We start with a nanobody of 116 residues that has no well-defined resting place on its target, a PRC-barrel domain-containing protein from Ilumatobacter. Every structure and effect here comes from a prediction model, and real binding may differ.

Here is the target: MSEHLPHSTSYRGHDVVDPTHRLIGTISDVVFDDHGDPQWAVVDLGLLRSSHYLPVASGYMTESGEFVVPFDKKVVKSAPKVERNHVVDATVSRELERHYELT

And here is the starting binder: QVQLVESGGGLVQPRGSLRLSCAASGFTYRIWMMSWYRQAPGKEREMVSTITSILPFTNYSDSVKGRFTISRDNAKNTVYLHMNSLKPEDTAVYYCNALYNNRQPWGQGTQVTVSS

Co-folded model of the target and the binder:
């Protein structure tokens, strides 16, 4: 049931793309929930030198190793930024849920 | 209890049109993306078209671009595939699929047959 095996659940280093396969960024870290399941991906946006959270539940990994999400880069850029040494507390989690549940 | 139900398939003449529907029910979380796939006899299932729920993107395989259009009706929780200029090569079972809670539930499929 759990796909949460250390070597089989690596997201780090995989490109994040929109549904037209345009590059958004690269996954640098994953935040897990209290049950040990991936909850948030930390995505580095390259030239912008910023990292942003996105919900792991919103995407899927292709056979070629791309993580496809149903957002364009602008949606990810406007999500709460990841600060070094920050965890996703309840306040940040609510903000992220609001951001990604538009309409 | 999560269900995707396809309808609208049938037999059609070449250059004809069909509209497929995929009705979603039993979903308690956001459906992030809905897609149409098809599988012809002896071939692998292939993506036909996809539509997202946030900042709607649509995407089409090269073989259907310009002929097929995906759309959605959020009030009915339904996605449509408008198929025009149909060719015998479009004959397949068409499946609806959703990206839902990091899973991809599938419908049962609807047969489209384009006479040769």
């Amino acid at each position: 049931m759990s796909e949460h095996l250390p070597h089989s659940t690596s997201y780090r280093g995989h490109d994040v793309v929109d549904p037209t396969h345009r590059l958004i960024g690269t996954i640098s870290d994953v935040v897990f929930d209290d049950h040990g399941d991936p909850q948030w991906a930390v995505v580095d946006l390259g030239l912008l030198r910023s990292s942003h959270y996105l919900p792991v539940a919103s995407g899927y990994m292709t056979e070629s190793g791309e993580f496809v999400v149903p957002f364009d880069k602008k949606v990810v850029k406007s999500a709460p930024k990841v600060e070094r040494n920050h965890v996703v507390d309840a306040t940040v989690s609510r903000e992220l849920e609001r951001h990604y549940e538009l309409t | 209890q999560v269900q995707l139900v396809e309808s609208g398939g049938g037999l059609v003449q070449p250059r004809g049109s069909l509209r497929l529907s995929c009705a979603a029910s039993g979903f308690t979380y956001r459906i992030w993306m809905m897609s149409w796939y098809r599988q012809a006899p002896g071939k692998e299932r292939e993506m036909v078209s996809t539509i997202t729920s946030i900042l709607p993107f649509t995407n089409y395989s090269d073989s259907v671009k310009g002929r097929f259009t995906i759309s959605r009706d959020n009030a009915k929780n339904t996605v449509y595939l408008h198929m025009n200029s149909l060719k015998p090569e479009d004959t397949a079972v068409y499946y609806c699929n959703a990206l839902y809670n990091n899973r991809q539930p599938w419908g049962q499929g609807t047969q489209v047959t384009v006479s040769s």

We number each chain sequentially, without antibody numbering conventions. Each trial modifies the best design so far, which we call the baseline.

Our first replacement is p.Leu55Ile, in the binder's CDR2 loop, where the leucine has no partner we can assign. The model expects binding to fall. The variant has no settled position either, so contacts cannot tell us why.

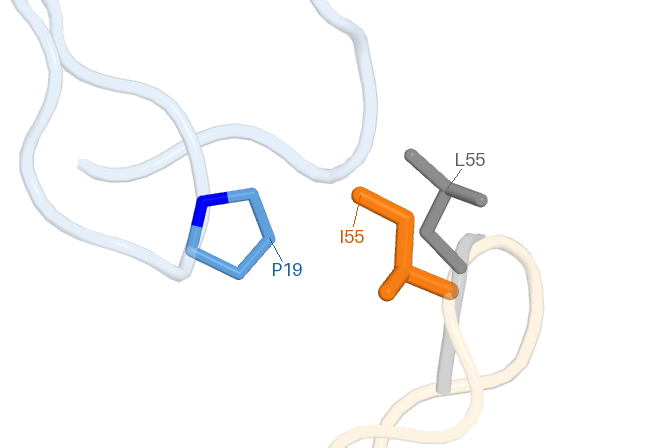
Here p.Leu55Ile appears near target Pro19, with the old binder laid onto the new pose, the old side chain gray, the new one orange and target residues blue. Only one of the repeated predictions is pictured each time, with dashes for its possible hydrogen bonds; the text counts only contacts that most of the models share.

Next comes p.Trp32Val in CDR1, where the tryptophan's contacts are also uncertain. This likely disfavors complex formation. Valine gives up a large aromatic surface, but with the binder still unplaced, we cannot say what that surface does.

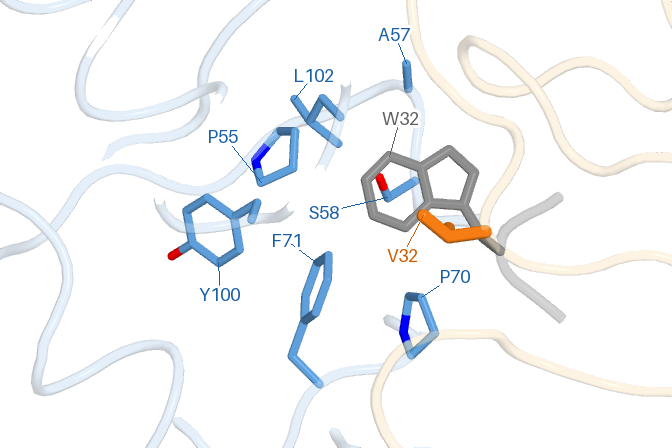
We see p.Trp32Val with target Pro55, Ala57, Pro70 and Phe71.

Staying in CDR1, we try p.Arg30Ile, at an arginine with no reliable target contact. Introducing it lowers the binder's predicted affinity. No clear pose emerges, and we can only suspect that a branched hydrocarbon suits this position less than a long, polar side chain.

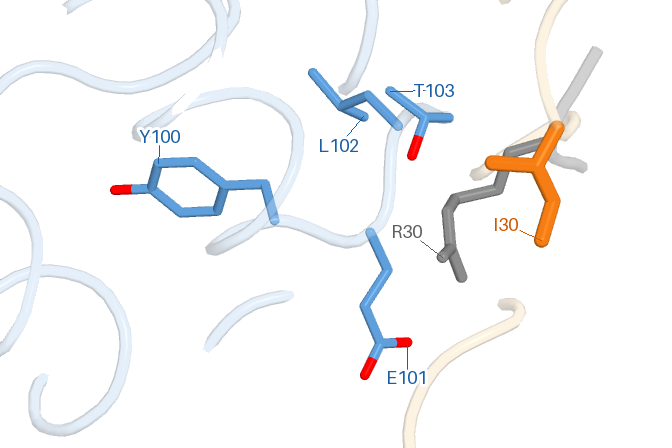
This view shows p.Arg30Ile beside target Tyr100 through Thr103.

At that same arginine, we try p.Arg30Lys. With this replacement, the binder is predicted to bind better. We now get a defined pose, in which the lysine hydrogen-bonds to the backbone of target Glu101. Both residues are positive, so perhaps lysine's smaller tip fits here more easily. We carry Lys30 into the baseline.

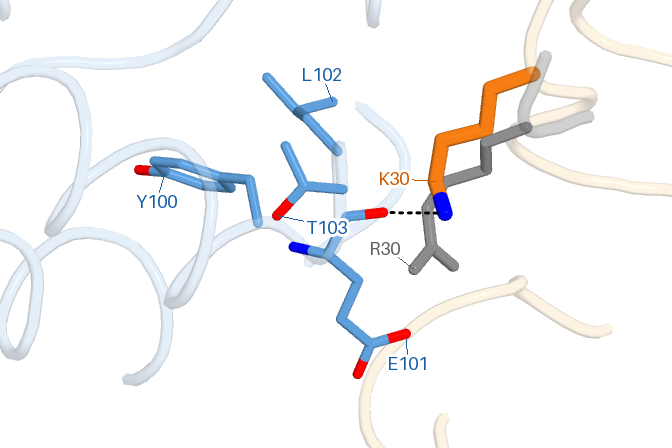
Target Tyr100 through Thr103 are drawn with p.Arg30Lys.

Now consider p.Met33Asn, at a CDR1 methionine that rests against target Pro19 and Pro70. The model expects binding to fall sharply. The pose becomes uncertain again. Proline rings offer a nonpolar surface, which a short, polar asparagine probably covers poorly.

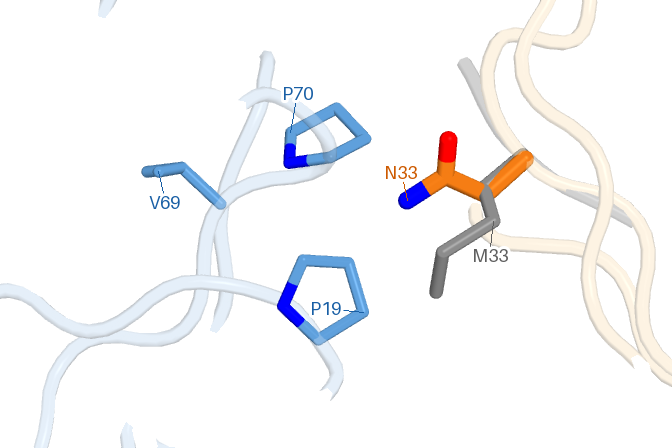
With the variant laid onto the earlier pose, p.Met33Asn appears by target Pro19, Val69 and Pro70.

The next trial combines p.Ile54Met and p.Phe57Ile in CDR2 with p.Leu99Gln in CDR3. Beforehand, binder Ile54 touches target Phe71 and Tyr100, binder Phe57 touches target Pro19 and Thr20, and binder Leu99 lies against target Ser58, Gly59, Tyr60 and Pro70. Together, the replacements likely favor complex formation, and strongly.

The binder shifts. Its Met54 reaches target Val75, Tyr100 and Glu101, while its Ile57 meets target Pro19, Phe71 and Asp72. Its Gln99 lies against target Gly59 and Tyr60, hydrogen-bonding to the glycine's backbone. In CDR1, Tyr29 gains target Leu102, Ile31 gains target Pro70, and Trp32 leaves target Pro55 and Ala57. Binder Lys30 now uses its own backbone to bond with the backbone of target Glu101. The gain may reflect this overall reseating, and this trial cannot credit any one replacement. All three enter the baseline.

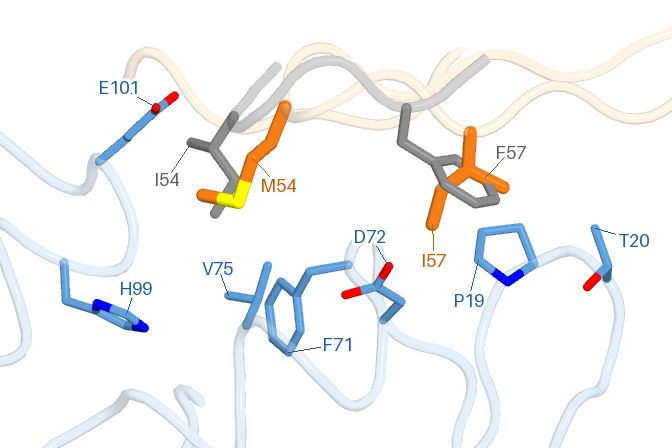
Here are p.Ile54Met and p.Phe57Ile among target Pro19, Thr20, Phe71, Val75 and Glu101.

Binder Leu55 now lies against target Phe71, Asp72 and Val75, and we try p.Leu55Ser. Introducing it keeps the predicted affinity about the same. Serine only grazes target Asp72 and Val75, which suggests that the leucine's packing contributes little. The baseline keeps leucine.

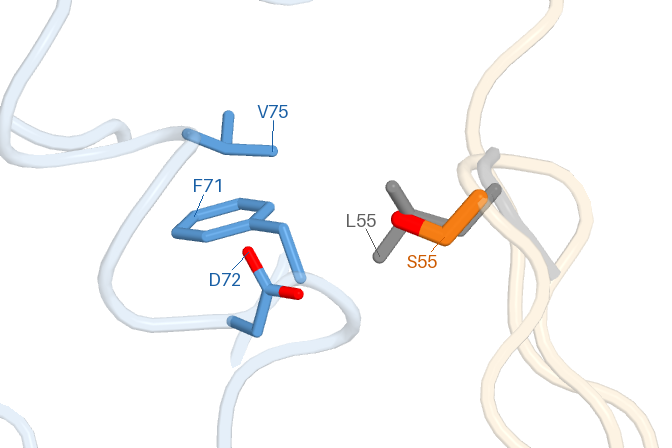
We see p.Leu55Ser facing target Phe71, Asp72 and Val75.

With those same leucine contacts in place, we revisit p.Leu55Ile. If it is made, the binder is expected to bind worse. Isoleucine touches only target Val75. Binder Ile31 also loses its backbone bond with target Glu101, and binder Met54 loses target Tyr100. Since serine is tolerated, the trouble may be isoleucine's branching next to the backbone, which could disturb the loop.

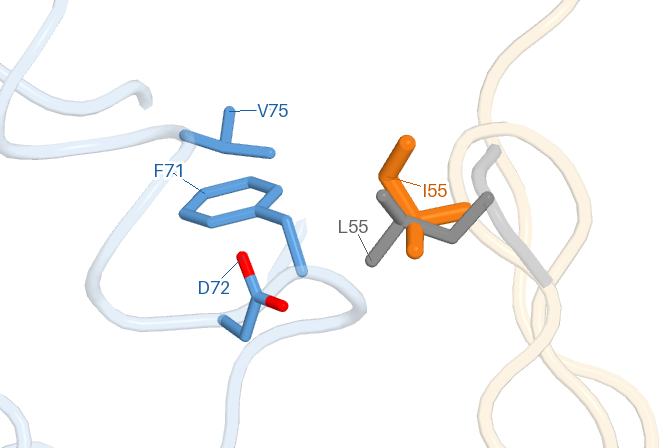
Target Phe71, Asp72 and Val75 are shown with p.Leu55Ile.

Further along CDR2 is p.Asn59Ile. The asparagine hydrogen-bonds to the backbone of target Pro19 and touches target Thr20. The model expects binding to rise. Isoleucine packs against both residues, although binder Ile57 loses touch with target Asp72. Covering the proline ring and the threonine with a nonpolar group seems worth more than the hydrogen bond. Ile59 joins the baseline.

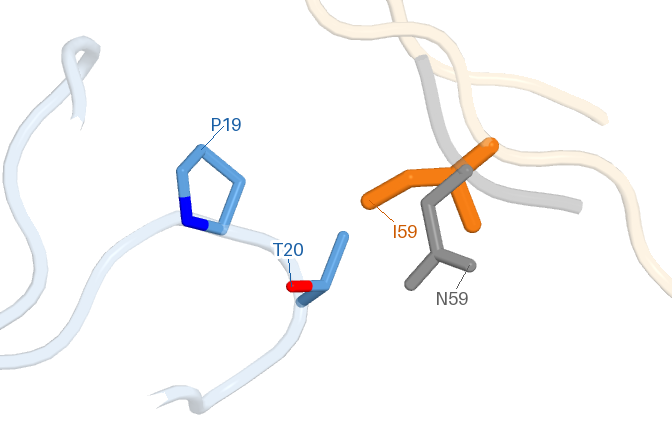
This view places p.Asn59Ile beside target Pro19 and Thr20.

We then combine p.Ile57Lys, p.Ile59Glu and p.Gln99Arg. The two isoleucines cover target Pro19, Thr20 and Phe71 between them, and the glutamine now touches just target Tyr60. This set likely disfavors complex formation, and strongly. The model can no longer place the binder reliably. Burying charges against largely nonpolar surfaces is a plausible cost, though we cannot separate the three.

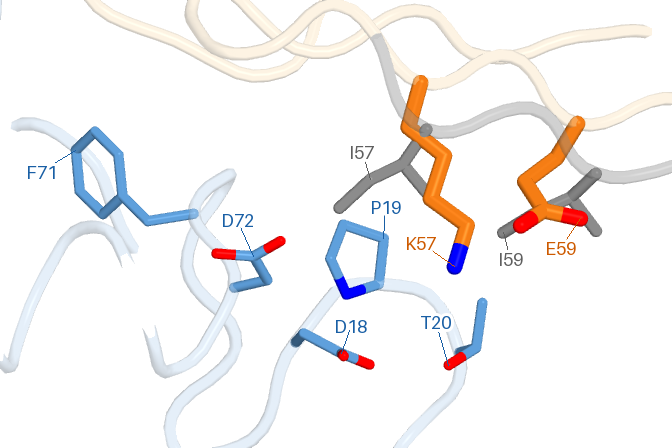
Here p.Ile57Lys and p.Ile59Glu appear with target Asp18, Pro19, Thr20 and Phe71.

With p.Gln99Leu, we return the binder residue touching target Tyr60 to its original identity. Introducing it lowers the predicted affinity. Leucine touches more of the target, spanning Ser58 through Tyr60, but the pose shifts. Binder Lys30 gains a salt bridge to target Glu101 while losing their backbone-to-backbone bond. Binder Tyr29 leaves target Leu102, and binder Ile31 leaves target Pro70. So glutamine has value of its own, probably by favoring the pose that seats CDR1.

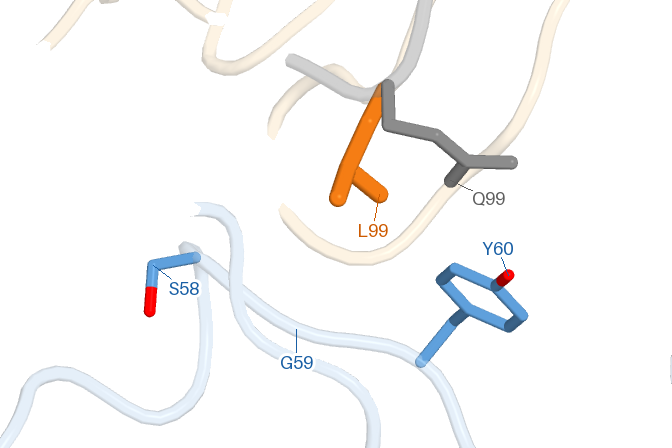
We see p.Gln99Leu alongside target Ser58, Gly59 and Tyr60.

Back in CDR2, p.Thr52Glu changes a threonine that sits against target Pro70. If it is made, the binder is predicted to bind far worse. No dependable pose remains. Glutamate is longer and charged, and probably finds neither room nor a compensating partner at the proline ring.

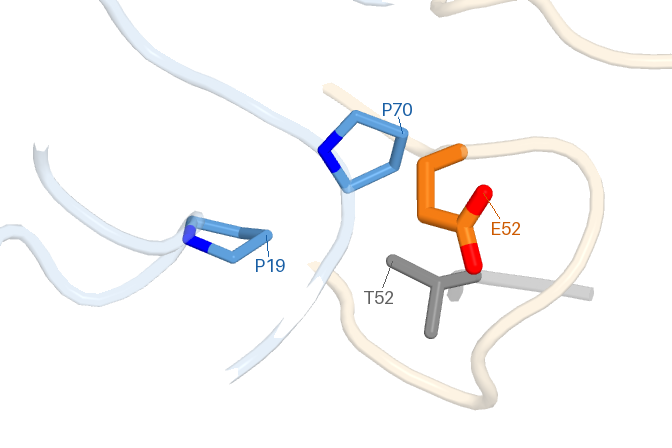
Target Pro19 and Pro70 are drawn with p.Thr52Glu.

Next we take p.Tyr29Phe, p.Ile31Arg and p.Leu55Ile together. Binder Tyr29 touches target Leu102, and binder Leu55 touches target Phe71 and Asp72. Binder Ile31 nestles against target Pro70, Phe71 and Glu101, with a backbone bond to that glutamate. The model expects binding to fall steeply. The binder's placement becomes uncertain. Arginine in a nonpolar site is a reasonable suspect, but p.Leu55Ile is already unfavorable alone, and we cannot divide the blame.

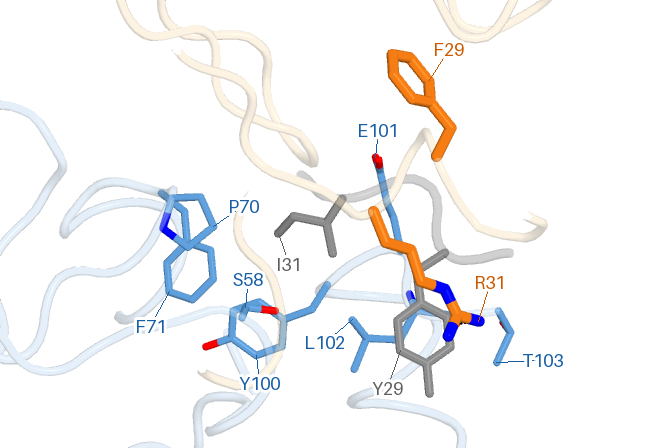
This view shows p.Ile31Arg and p.Tyr29Phe near target Pro70, Phe71, Glu101 and Leu102.

Now p.Tyr29Ile, by itself, changes the tyrosine that rests on target Leu102. It likely disfavors complex formation by a wide margin. Isoleucine finds no lasting contact, and the binder moves. Its own Tyr100 picks up target Ala57, but its Lys30 loses the backbone bond to target Glu101, and its Ile31 leaves target Pro70 and Phe71. The tyrosine's reach and shape may help hold all of CDR1 in place.

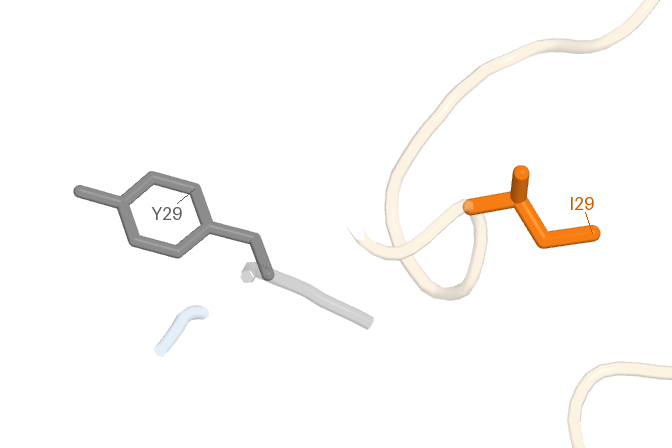
Here is p.Tyr29Ile, with the old binder laid onto the new pose and no target residue close enough to draw.

Nearby, p.Trp32Ile replaces a tryptophan that only brushes target Pro70. Introducing it greatly lowers the predicted affinity. Isoleucine does pack against that proline, and other contacts appear, including a salt bridge from binder Lys30 to target Glu101. Yet their backbone bond goes, as do the contacts of binder Tyr29 with target Leu102 and binder Ile31 with target Pro70. Valine also fares worse here, so the tryptophan may support the loop's shape.

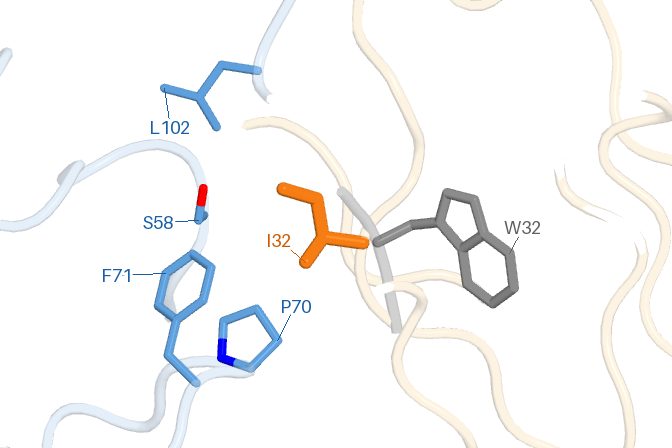
We see p.Trp32Ile with target Ser58, Pro70, Phe71 and Leu102.

Another trial combines p.Tyr29Trp, p.Ile31Asn and p.Asn102Asp. Binder Tyr29 and Ile31 start with the contacts we have just followed, while Asn102, in CDR3, touches target Ala57 and shares a backbone bond with it. With these replacements, the binder is expected to bind far worse.

Neither the tryptophan nor the aspartate holds a steady contact. The new asparagine hydrogen-bonds to target Ser58 and the backbone of target Tyr100, and touches target Phe71 and Leu102, but both CDR1 backbone bonds to target Glu101 disappear. The new bonds apparently cannot make up for these losses, though no single cause is isolated.

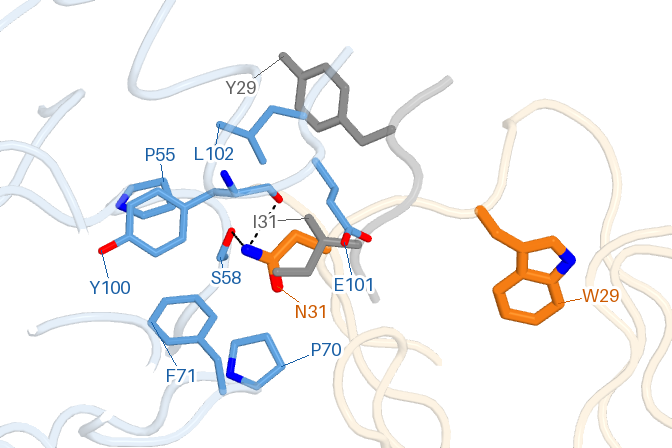
Target Ser58, Phe71, Tyr100 and Leu102 are drawn with p.Ile31Asn and p.Tyr29Trp.

With p.Ile31Val, we trim one carbon from the side chain lying against target Pro70, Phe71 and Glu101. The model expects binding to fall. Valine keeps those neighbors and adds target Leu102, but lacks isoleucine's backbone bond to the glutamate. Binder Met33 also loses target Tyr60, despite new packing by binder Tyr29 and Met54. Isoleucine's extra bulk may set the spacing that the backbone bond needs.

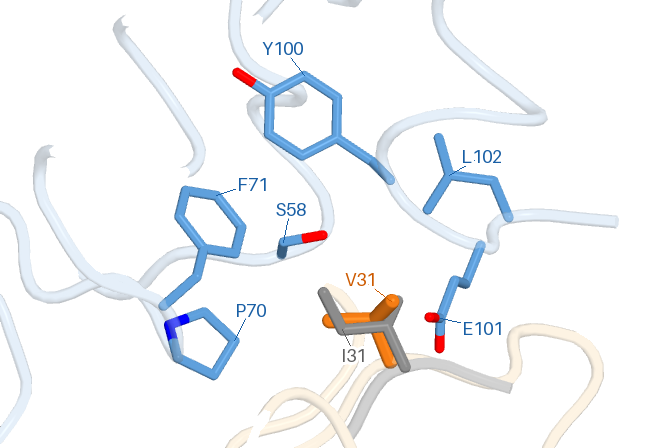
This view shows p.Ile31Val among target Pro70, Phe71, Glu101 and Leu102.

Then we try p.Met54Phe, at the methionine touching target Val75, Tyr100 and Glu101. It likely disfavors complex formation substantially. Phenylalanine keeps all three partners and adds target Phe71, but binder Tyr29 loses target Leu102, and binder Lys30 loses its backbone bond with target Glu101. A rigid ring may displace CDR1 where a flexible methionine fits beside it.

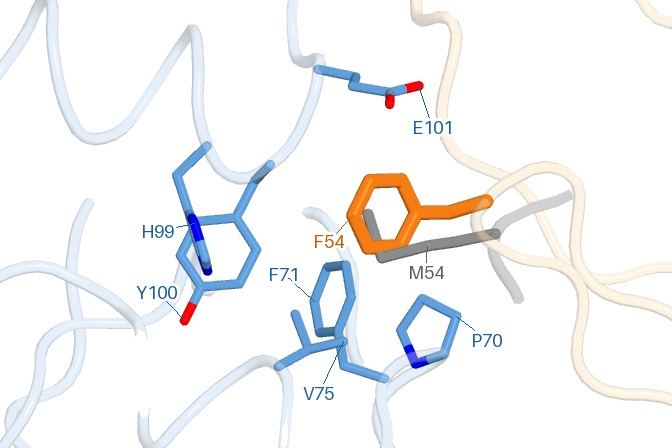
Here p.Met54Phe appears with target Phe71, Val75, Tyr100 and Glu101.

The best design overall is therefore the baseline carrying p.Arg30Lys, p.Ile54Met, p.Phe57Ile, p.Asn59Ile and p.Leu99Gln. It has a confidently modelled interface and is predicted to bind far better than the starting nanobody.

Its sequence is: QVQLVESGGGLVQPRGSLRLSCAASGFTYKIWMMSWYRQAPGKEREMVSTITSMLPITIYSDSVKGRFTISRDNAKNTVYLHMNSLKPEDTAVYYCNAQYNNRQPWGQGTQVTVSS

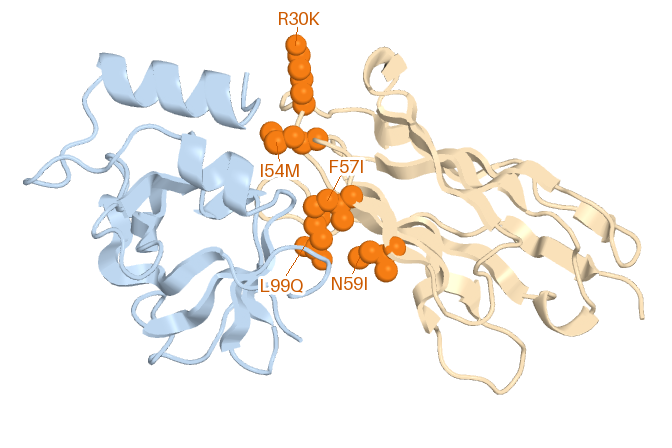
The whole final complex shows the target in pale blue, the binder in pale orange and side chains that differ from the start as orange spheres.

So what does this target want from a binder? The predictions favor a CDR1 whose backbone, at Lys30 and Ile31, pairs with target Glu101. They favor tyrosine at binder position 29 against target Leu102, and isoleucine at 31 against target Pro70 and Phe71. Tryptophan is preferred at binder position 32, although it makes little contact.

Around that, the predictions favor nonpolar cover for the target's Pro19, Thr20 and Phe71, supplied by binder Met33, Ile57 and Ile59. They favor a compact threonine at binder position 52 against target Pro70, and a flexible methionine at 54 beside target Val75 and Tyr100. Binder position 55 accepts leucine or serine. In CDR3, the preferred design places Gln99 against target Tyr60 and keeps the backbone bond from its Asn102 to target Ala57.

The predictions argue against charged or short polar groups on the nonpolar surfaces, against isoleucine at binder positions 29, 32 and 55, and against phenylalanine at 54. Above all, they discourage adding side-chain contacts, even a salt bridge, at the expense of the backbone pairing with target Glu101.